# Mutating an antibody Fv against ParE

The target was plasmid stabilization protein ParE from an unclassified Hyphomonas: MILRLTPAAEHDLRRIFNEGVRLFGEAQARRYVEQIGKALRFVGDFPEAVRLREEFYRPVRVHRAGAHVIIFDIVGDEVIVIRIRHGHEDWSTD

The starting binder was this antibody Fv: VH: EVQLQQSGAELVKPGASVKLSCKASGYIFFFHDRYWVKQRPGQGPEWIGEIDLLYDDIKFNEKFKSKATLTVDKSSSTAYIQLSSLTSEDSAVYYCSSTHLMSVNLRDFAYWGQGTTLTVSS VL: DVVMTQTPKFLLVSAGDRVTITCKASQSISKGLAWYQQKPGQSPKLLIYYGHKRHTGVPDRFTGSGYGTDFTFTISAVQAEDLAVYFCQQAGTAPLTFGGGTKLEIK

Structure prediction before any mutation:
Amino acid sequence: MILRLTPAAEHDLRRIFNEGVRLFGEAQARRYVEQIGKALRFVGDFPEAVRLREEFYRPVRVHRAGAHVIIFDIVGDEVIVIRIRHGHEDWSTD
Amino acid sequence: EVQLQQSGAELVKPGASVKLSCKASGYIFFFHDRYWVKQRPGQGPEWIGEIDLLYDDIKFNEKFKSKATLTVDKSSSTAYIQLSSLTSEDSAVYYCSSTHLMSVNLRDFAYWGQGTTLTVSS
Amino acid sequence: DVVMTQTPKFLLVSAGDRVTITCKASQSISKGLAWYQQKPGQSPKLLIYYGHKRHTGVPDRFTGSGYGTDFTFTISAVQAEDLAVYFCQQAGTAPLTFGGGTKLEIK
Repeated sequence: MILRLTPAAEHDLRRIFNEGVRLFGEAQARRYVEQIGKALRFVGDFPEAVRLREEFYRPVRVHRAGAHVIIFDIVGDEVIVIRIRHGHEDWSTD
Repeated sequence: EVQLQQSGAELVKPGASVKLSCKASGYIFFFHDRYWVKQRPGQGPEWIGEIDLLYDDIKFNEKFKSKATLTVDKSSSTAYIQLSSLTSEDSAVYYCSSTHLMSVNLRDFAYWGQGTTLTVSS
Repeated sequence: DVVMTQTPKFLLVSAGDRVTITCKASQSISKGLAWYQQKPGQSPKLLIYYGHKRHTGVPDRFTGSGYGTDFTFTISAVQAEDLAVYFCQQAGTAPLTFGGGTKLEIK
């Protein structure tokens, strides 16, 4: 099953990296985004291992990656990453 | 825009070594692997190998394992291929390529450099 | 190694013709097949990936289909600018391997 990022999720990942560089320097920002990258590969390889959460506005799957969560859904033969949000943000209305 | 800029054409003698470069610019994350491809005139392309930038894994086509060395400098977004013990069979265009910007698990060559022509002449 | 058998090797057609190119894999690669266009003097350009998906900016006259071992690439109405060599590539198993290519010429 292929994993794809929405434009919004791609933008989220870019923002996470840029903020990480500003706050912690490039080397640490790269390591952190690598942690998210490994979580994205896990989600792509085992998308059904992450339970469907029906308590939100729409049913989605949520996988933790460091201080962030990967919000995704399975559509046909694709895993669609909708957003990558900070765990303390109110992302339930997205 | 993502671009892969390769080093210039090389003319070398048999038995020498050469190191070719591929610098990525624009938006490329660390999980966009780098691939190297050899193409001789009138022949189909041949995959030489890849560097998985996320796990730092290198995979080779066995045909090229003793011929090629792949390295990357992540801080400059530059990948390298070193070709050793050159013969006329190594004369070809060498391409670098990278995966989809919006995917993390595809092994399709979504972006290509302009190619580097290597000529090995006696 | 997965051997990719691409046919035909050469096509001469008129503008507006339908073109069909096939690739057969020596073992199943599921949907792990890509199609490339290489115009004279240029680098290859990705057209189709994952068997059927069009890469960004690729006109919809280019289509791909297939699963397992048998894959088809189609140009529904050939234009003069489509003069190129076309290659398939399997992405399922290392070493990644290419078809031998199809040279498309337009009368």

The site combined a helical face of the target, including L13, F17, V33, E34, K38 and R41, with its N-terminal loop and strand (M1 to T6) and loop residue D77. Binder residues are labelled heavy or light and numbered sequentially along each chain; unlabelled residues belong to the target.

All structures and binding outcomes here were computed, not measured. Each mutant was made from and compared with the best design so far, called the reference.

## Mutant 1

Under heavy F29→Y + heavy Y55→F + light Y49→M, predicted binding was impaired. Heavy F55 still lay against K38 and R41 without the hydroxyl, and heavy Y29 only grazed E26 and R30. Light M49 lost faint contact with I2 and R4, while heavy K74 lost its salt bridge to E34. No single cause stood out.

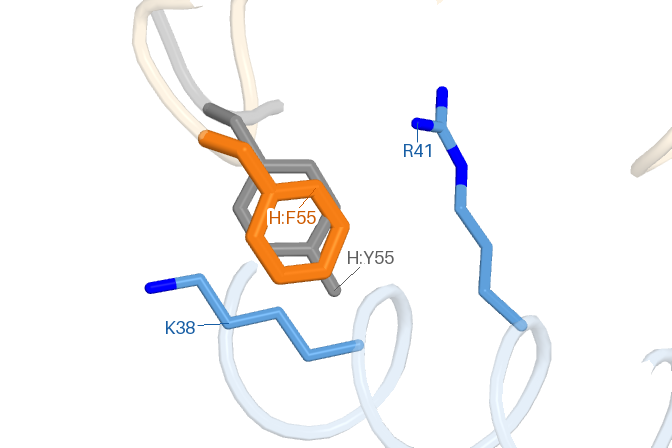
Heavy Y55→F beside target K38 and R41, with the old side chain gray, the new one orange and target residues blue. These views use one predicted model apiece and draw its polar contacts as dashes; the text counts only contacts that most of the models share.

## Mutant 2

For heavy L53→Y + heavy Y55→S + heavy L106→T, the computed verdict was an impaired binder. Heavy S55 gave up the ring's packing against K38 and R41, and heavy T106 let go of I2. Heavy Y53 merely brushed E34, as leucine had, so probably offered little compensation.

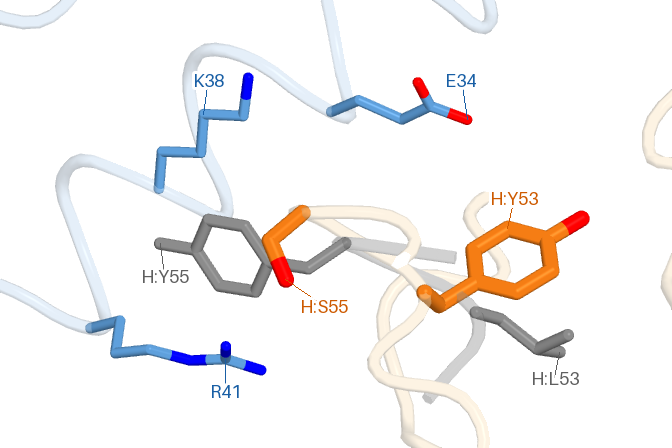
Heavy Y55→S + heavy L53→Y with target E34, K38 and R41.

## Mutant 3

With heavy Y27→V + heavy F29→Q + heavy V104→W + light K53→N, the Fv was expected to bind less strongly. Heavy V104 had nestled against L3 and L40, whereas tryptophan leaned on R41. Neighbouring hydrogen bonds to the L3 and L5 backbone disappeared, suggesting that its bulk disturbed CDR-H3. Light N53 also lost the salt bridge to E78.

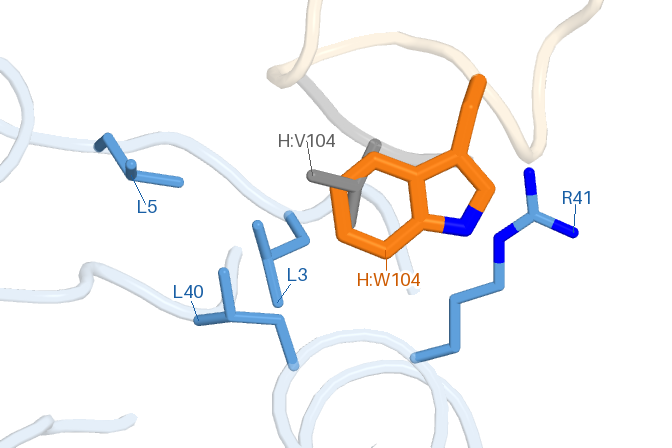
Heavy V104→W with target L3, L5, L40 and R41.

## Mutant 4

Under heavy F31→Y + heavy Y55→D + heavy M102→Q + light Y49→L, predicted affinity fell sharply. No reliable complex emerged, leaving the new contacts unknown. Heavy F31 had rested on L13 and G37, and heavy M102 on P7 and E10; more polar replacements may have suited that packing poorly.

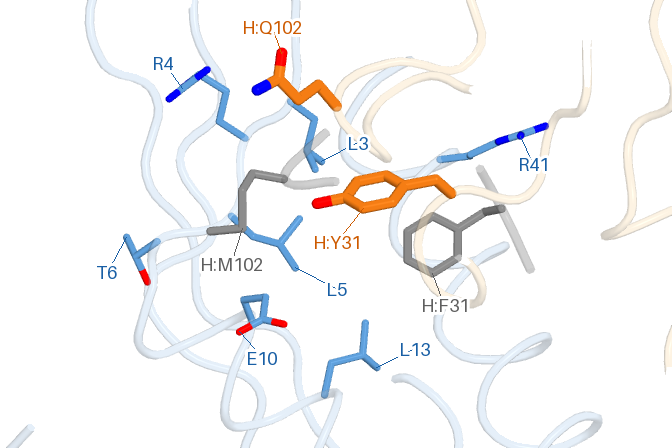
Heavy M102→Q + heavy F31→Y laid onto the reference pose, near target L5, E10, L13 and R41.

## Mutant 5

Modelled binding under heavy F29→T + heavy D52→F + light Y50→H was severely impaired. The Fv could not be placed with confidence. Phenylalanine could not reproduce heavy D52's salt bridge to R41, and histidine offered less hydrophobic surface where light Y50 had met I2. Either might have mattered.

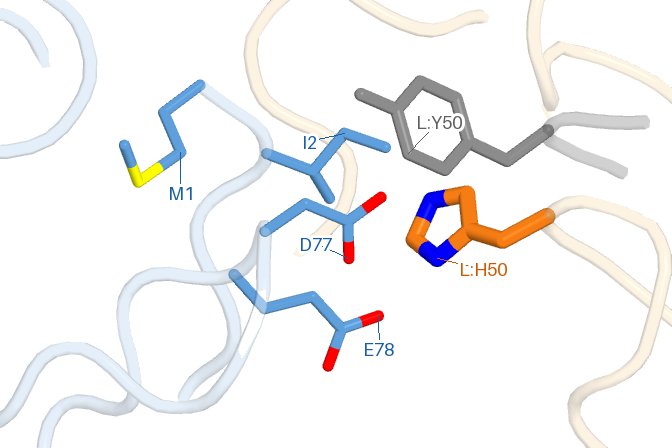
Light Y50→H with target M1, I2, D77 and E78.

## Mutant 6

For heavy F30→L + heavy V104→M + heavy N105→F + light K31→H, the prediction was a much poorer binder. Its placement was uncertain. Heavy N105 had hydrogen-bonded to the M1 and L3 backbone, which a phenylalanine side chain cannot do, and mostly neutral histidine was unlikely to preserve light K31's salt bridge to D77.

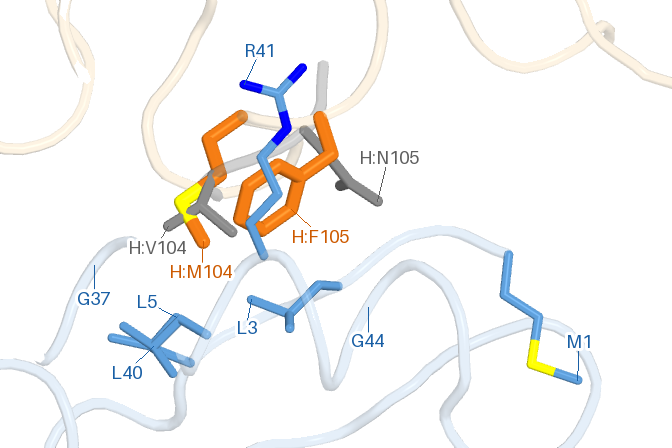
Heavy N105→F + heavy V104→M with target M1, L3, L40 and R41.

## Mutant 7

Given heavy F31→Y + heavy Y55→R + heavy N105→G + light Y50→G, the Fv was predicted to bind far less strongly. No dependable pose was found. The glycines removed side chains that had touched I2, and heavy R55 may have been repelled by the positive K38 and R41.

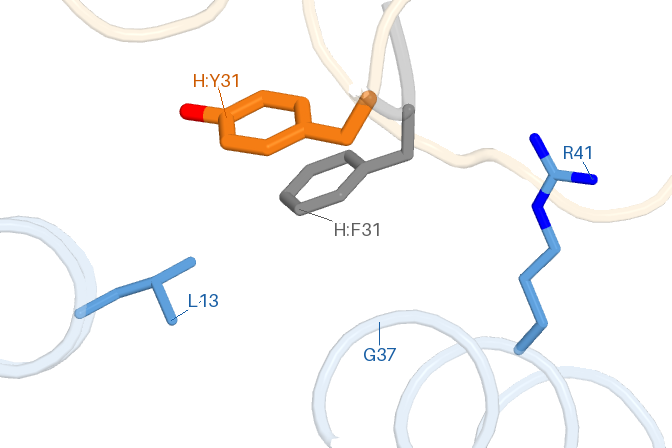
Heavy F31→Y laid onto the reference pose, with target L13, G37 and R41.

## Mutant 8

Under heavy F31→L + heavy R34→M + heavy L106→D, computed affinity went up. Heavy L31 kept L13 and exchanged G37 for V33, plausibly a better aliphatic fit. Heavy position 34 stayed out of contact, and heavy D106 still touched I2. CDR-H3 gained packing on I2, L40 and R41 but lost some on L3, along with hydrogen bonds to M1 and L5. No mutation could be credited alone, and all three entered the new reference.

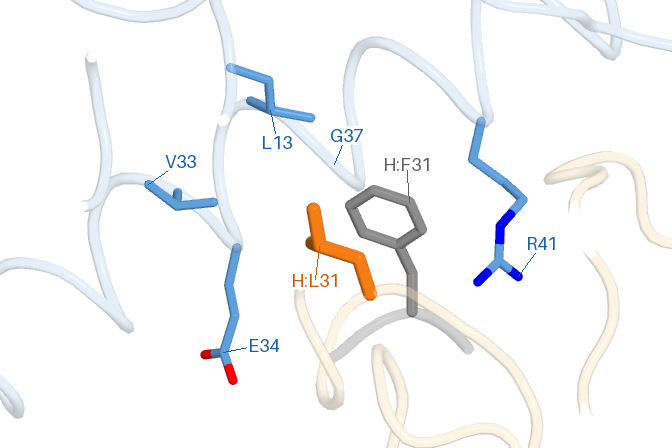
Heavy F31→L with target L13, V33, E34, G37 and R41.

## Mutant 9

Predicted binding under heavy G26→L + heavy F30→A + heavy D106→S + light Y49→S was roughly preserved. Heavy F30 had covered F17, R30, V33 and E34; alanine reached only E34. Heavy L26 lost a backbone hydrogen bond to R14, and contact with I2 thinned. However, the pose shifted and heavy Y27 gained hydrogen bonds to R14 and N18, perhaps compensating. The reference stayed unchanged.

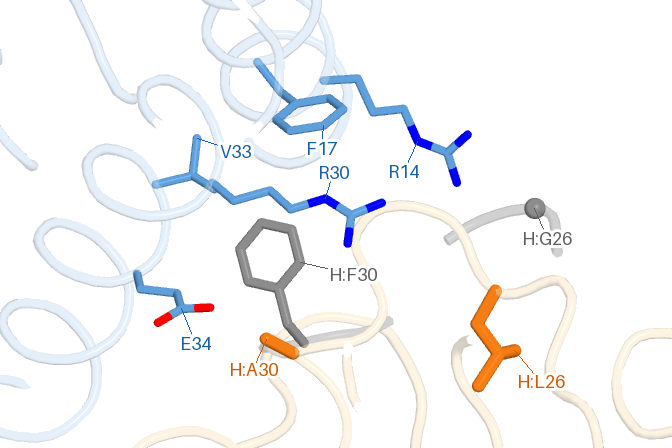
Heavy F30→A + heavy G26→L with target R14, F17, R30, V33 and E34.

## Mutant 10

For heavy L54→I + heavy L101→I + heavy V104→A + light Y50→F, the modelled verdict was a greatly impaired binder. Heavy I54 lost E34, heavy I101 moved from I2 to L3 and R4, and heavy A104 only skimmed R41 and D45. Light F50 kept its partners, while heavy K74 approached the similarly charged R30. These modest changes did not fully explain so large a drop.

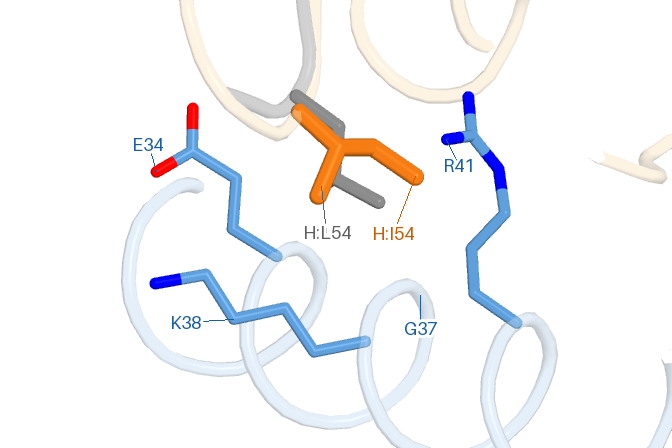
Heavy L54→I with target E34, G37, K38 and R41.

## Mutant 11

With heavy I28→L + heavy D33→Q + heavy D57→K + heavy H100→N, the Fv was expected to bind more strongly. Heavy L28 kept L13 and traded R14 for F17, possibly a better hydrophobic match. The other new side chains made little or no contact, but heavy L31 gained packing on E34 and a backbone hydrogen bond to R41. This mutant became the reference.

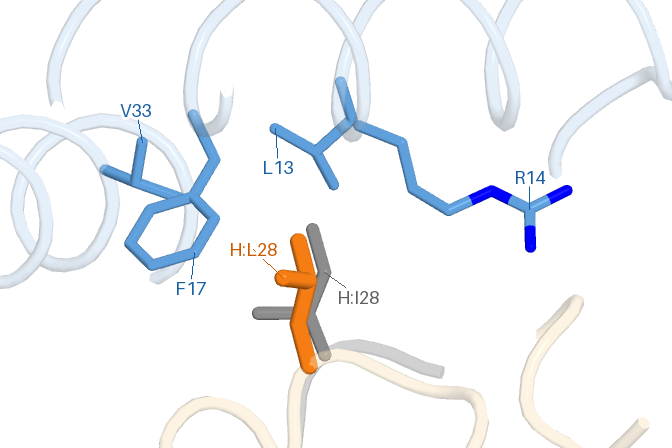
Heavy I28→L with target L13, R14, F17 and V33.

## Mutant 12

Under heavy Y55→F + heavy V104→I + light L96→F, predicted affinity went down. Heavy F55 retained K38 and R41, heavy I104 added L3, and light F96 made no lasting contact. Apart from a lost hydrogen bond between light Y49 and R4, the contacts offered little explanation.

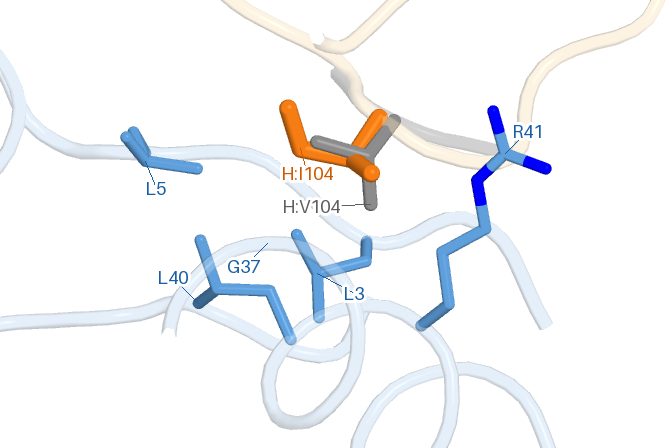
Heavy V104→I with target L3, L5, G37, L40 and R41.

## Mutant 13

Computed binding under heavy L54→E + heavy N105→D + light Y50→V was badly impaired. No trustworthy complex resulted. Heavy L54 had spanned E34, G37, K38 and R41, so glutamate may have buried a charge beside acidic E34. Heavy D105 lacked the amide that had donated a hydrogen bond to the M1 backbone.

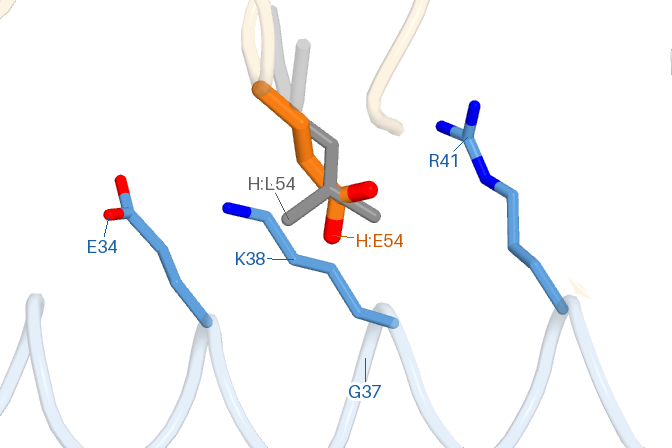
Heavy L54→E laid onto the reference pose, with target E34, G37, K38 and R41.

## Mutant 14

For heavy F30→L + heavy S103→K + light Y50→D, the prediction was a far weaker binder. The pose moved, none of the new residues held a contact, and heavy L28 left L13 and F17. Light Y50 had lain against I2 and D77, where aspartate would plausibly lose packing and meet repulsion.

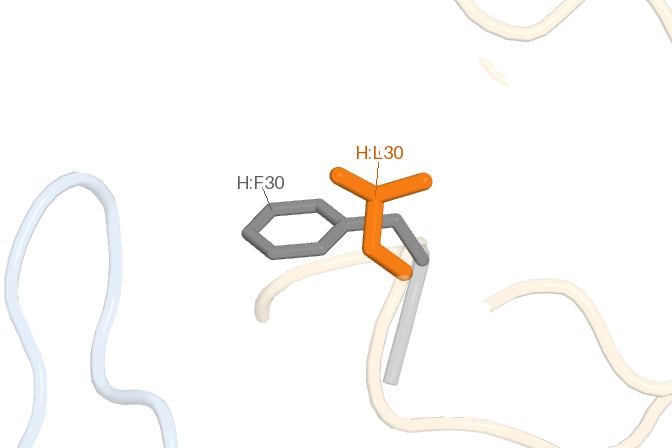
Heavy F30→L with the old binder laid onto the new pose and no target residue near enough to draw.

## Mutant 15

Carrying heavy G26→N + heavy F30→V + heavy D52→T, the Fv was predicted to bind much less strongly. Heavy V30 lost F17 and V33, but so had alanine in mutant 9, without net cost. The likelier cause was at R41, which lost its salt bridge to heavy D52, its hydrogen bond to heavy L31 and its packing with heavy L54.

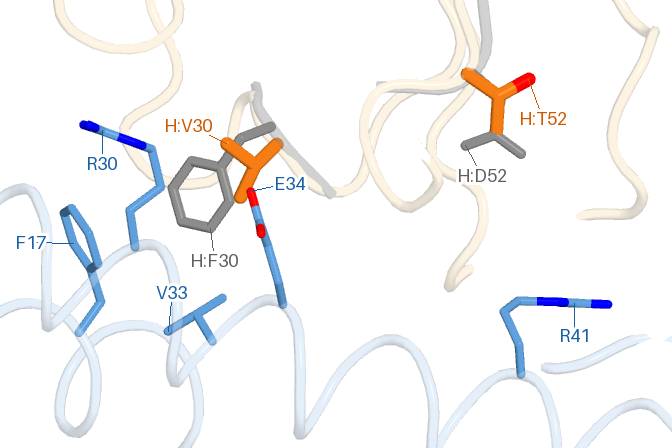
Heavy F30→V + heavy D52→T with target F17, R30, V33, E34 and R41.

## Mutant 16

Under heavy L31→Y + heavy M102→F + light K31→A + light Y49→D, modelled affinity dropped steeply. The binding geometry was unresolved. Tyrosine may have crowded heavy L31's seat on L13, V33 and E34. The light mutations also removed the lysine paired with D77 and the tyrosine that had engaged I2 and R4.

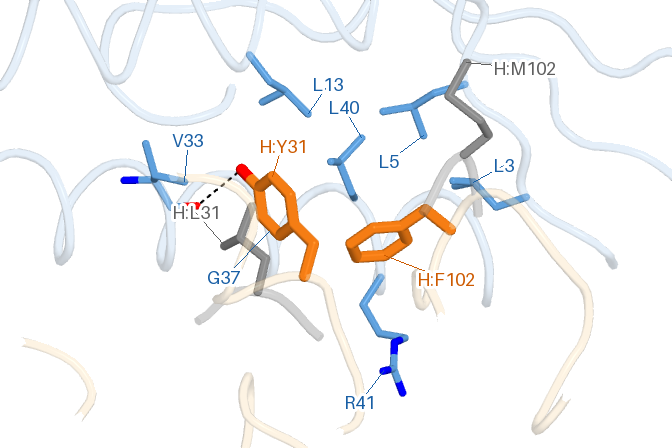
Heavy L31→Y + heavy M102→F with target L3, L5, L13 and V33.

## Mutant 17

Predicted binding under heavy L101→E + light K53→S + light A91→V was improved. Heavy E101 newly packed against E10, an acidic pairing that hardly explained the gain. Light S53 gave up salt bridges to D77 and E78, and light V91 made no contact. The benefit may have been indirect: heavy V104 gained a backbone hydrogen bond to R41, and heavy N105 settled against I2 and L3. This mutant became the reference.

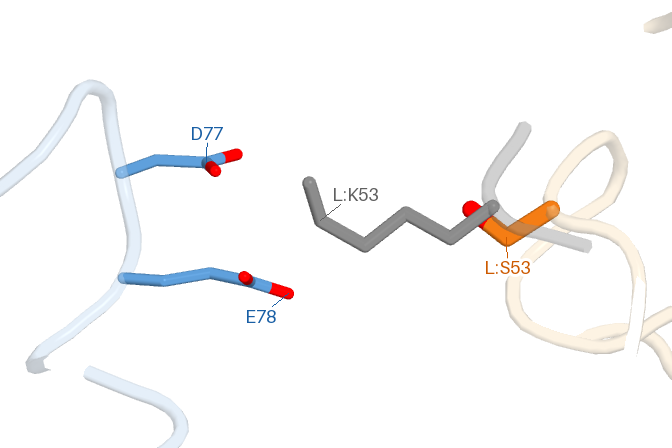
Light K53→S with target D77 and E78.

## Mutant 18

For heavy L28→I + heavy Y55→N + heavy V104→K + light Y50→R, the computed verdict was a severely impaired binder. Heavy I28 lost F17, and heavy N55 lost K38 and scarcely reached R41. Heavy K104 abandoned L40 and R41, perhaps repelled by the arginine. A new salt bridge from light R50 to D77 did not offset the losses.

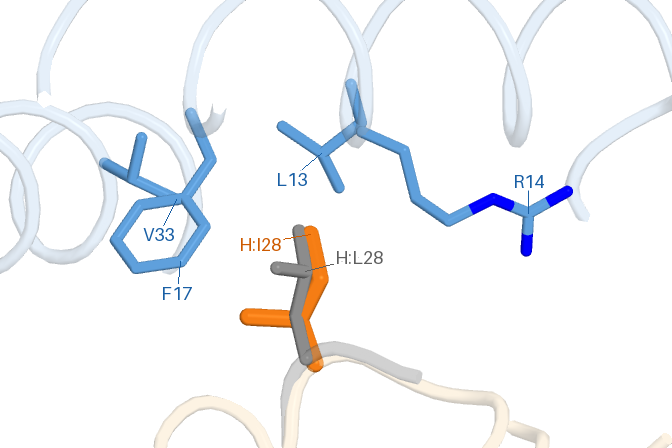
Heavy L28→I with target L13, R14, F17 and V33.

## What the target wanted

Mutant 17, which also carried the mutations of mutants 8 and 11, was the best design: VH: EVQLQQSGAELVKPGASVKLSCKASGYLFFLHQMYWVKQRPGQGPEWIGEIDLLYDKIKFNEKFKSKATLTVDKSSSTAYIQLSSLTSEDSAVYYCSSTNEMSVNDRDFAYWGQGTTLTVSS VL: DVVMTQTPKFLLVSAGDRVTITCKASQSISKGLAWYQQKPGQSPKLLIYYGHSRHTGVPDRFTGSGYGTDFTFTISAVQAEDLAVYFCQQVGTAPLTFGGGTKLEIK

It was predicted to be far better than the start, with a confidently modelled interface.

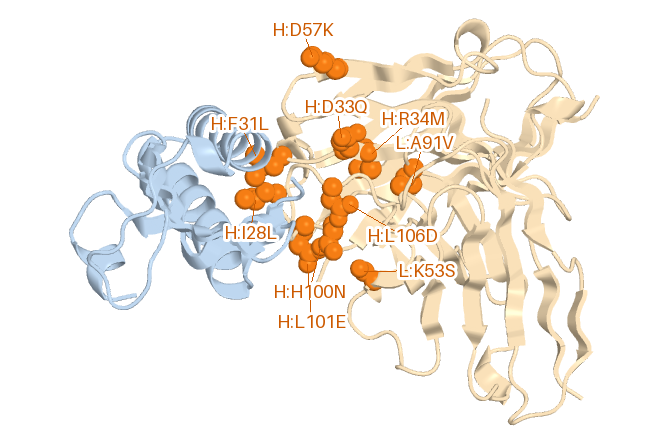
The final complex, with the target pale blue, the binder pale orange and side chains that differ from the start as orange spheres.

Mutations always came in groups, so these preferences remained inferences. On the helical face, the predictions favored leucines at heavy 28 and 31 near L13, F17 and V33. Heavy F30 covered this patch too, although alanine was tolerated in one combination. Around R41, they favored a salt bridge from heavy D52 and packing from aliphatic heavy L54, aromatic heavy Y55 and compact heavy V104.

Along the target's N-terminus, they favored flexible heavy M102 and small polar heavy S103 and heavy N105, all hydrogen-bonding to the target backbone. Light Y50 supplied a ring against I2 and light K31 a positive charge for D77, whereas the light K53 salt bridges appeared dispensable.

The predictions disfavored mutants that put tyrosine at heavy 31, removed the acid at heavy 52, or placed charges at heavy 54, 55 or 104. Even conservative replacements of heavy L54, heavy Y55, heavy V104 or light Y50 appeared only in designs predicted to bind more weakly.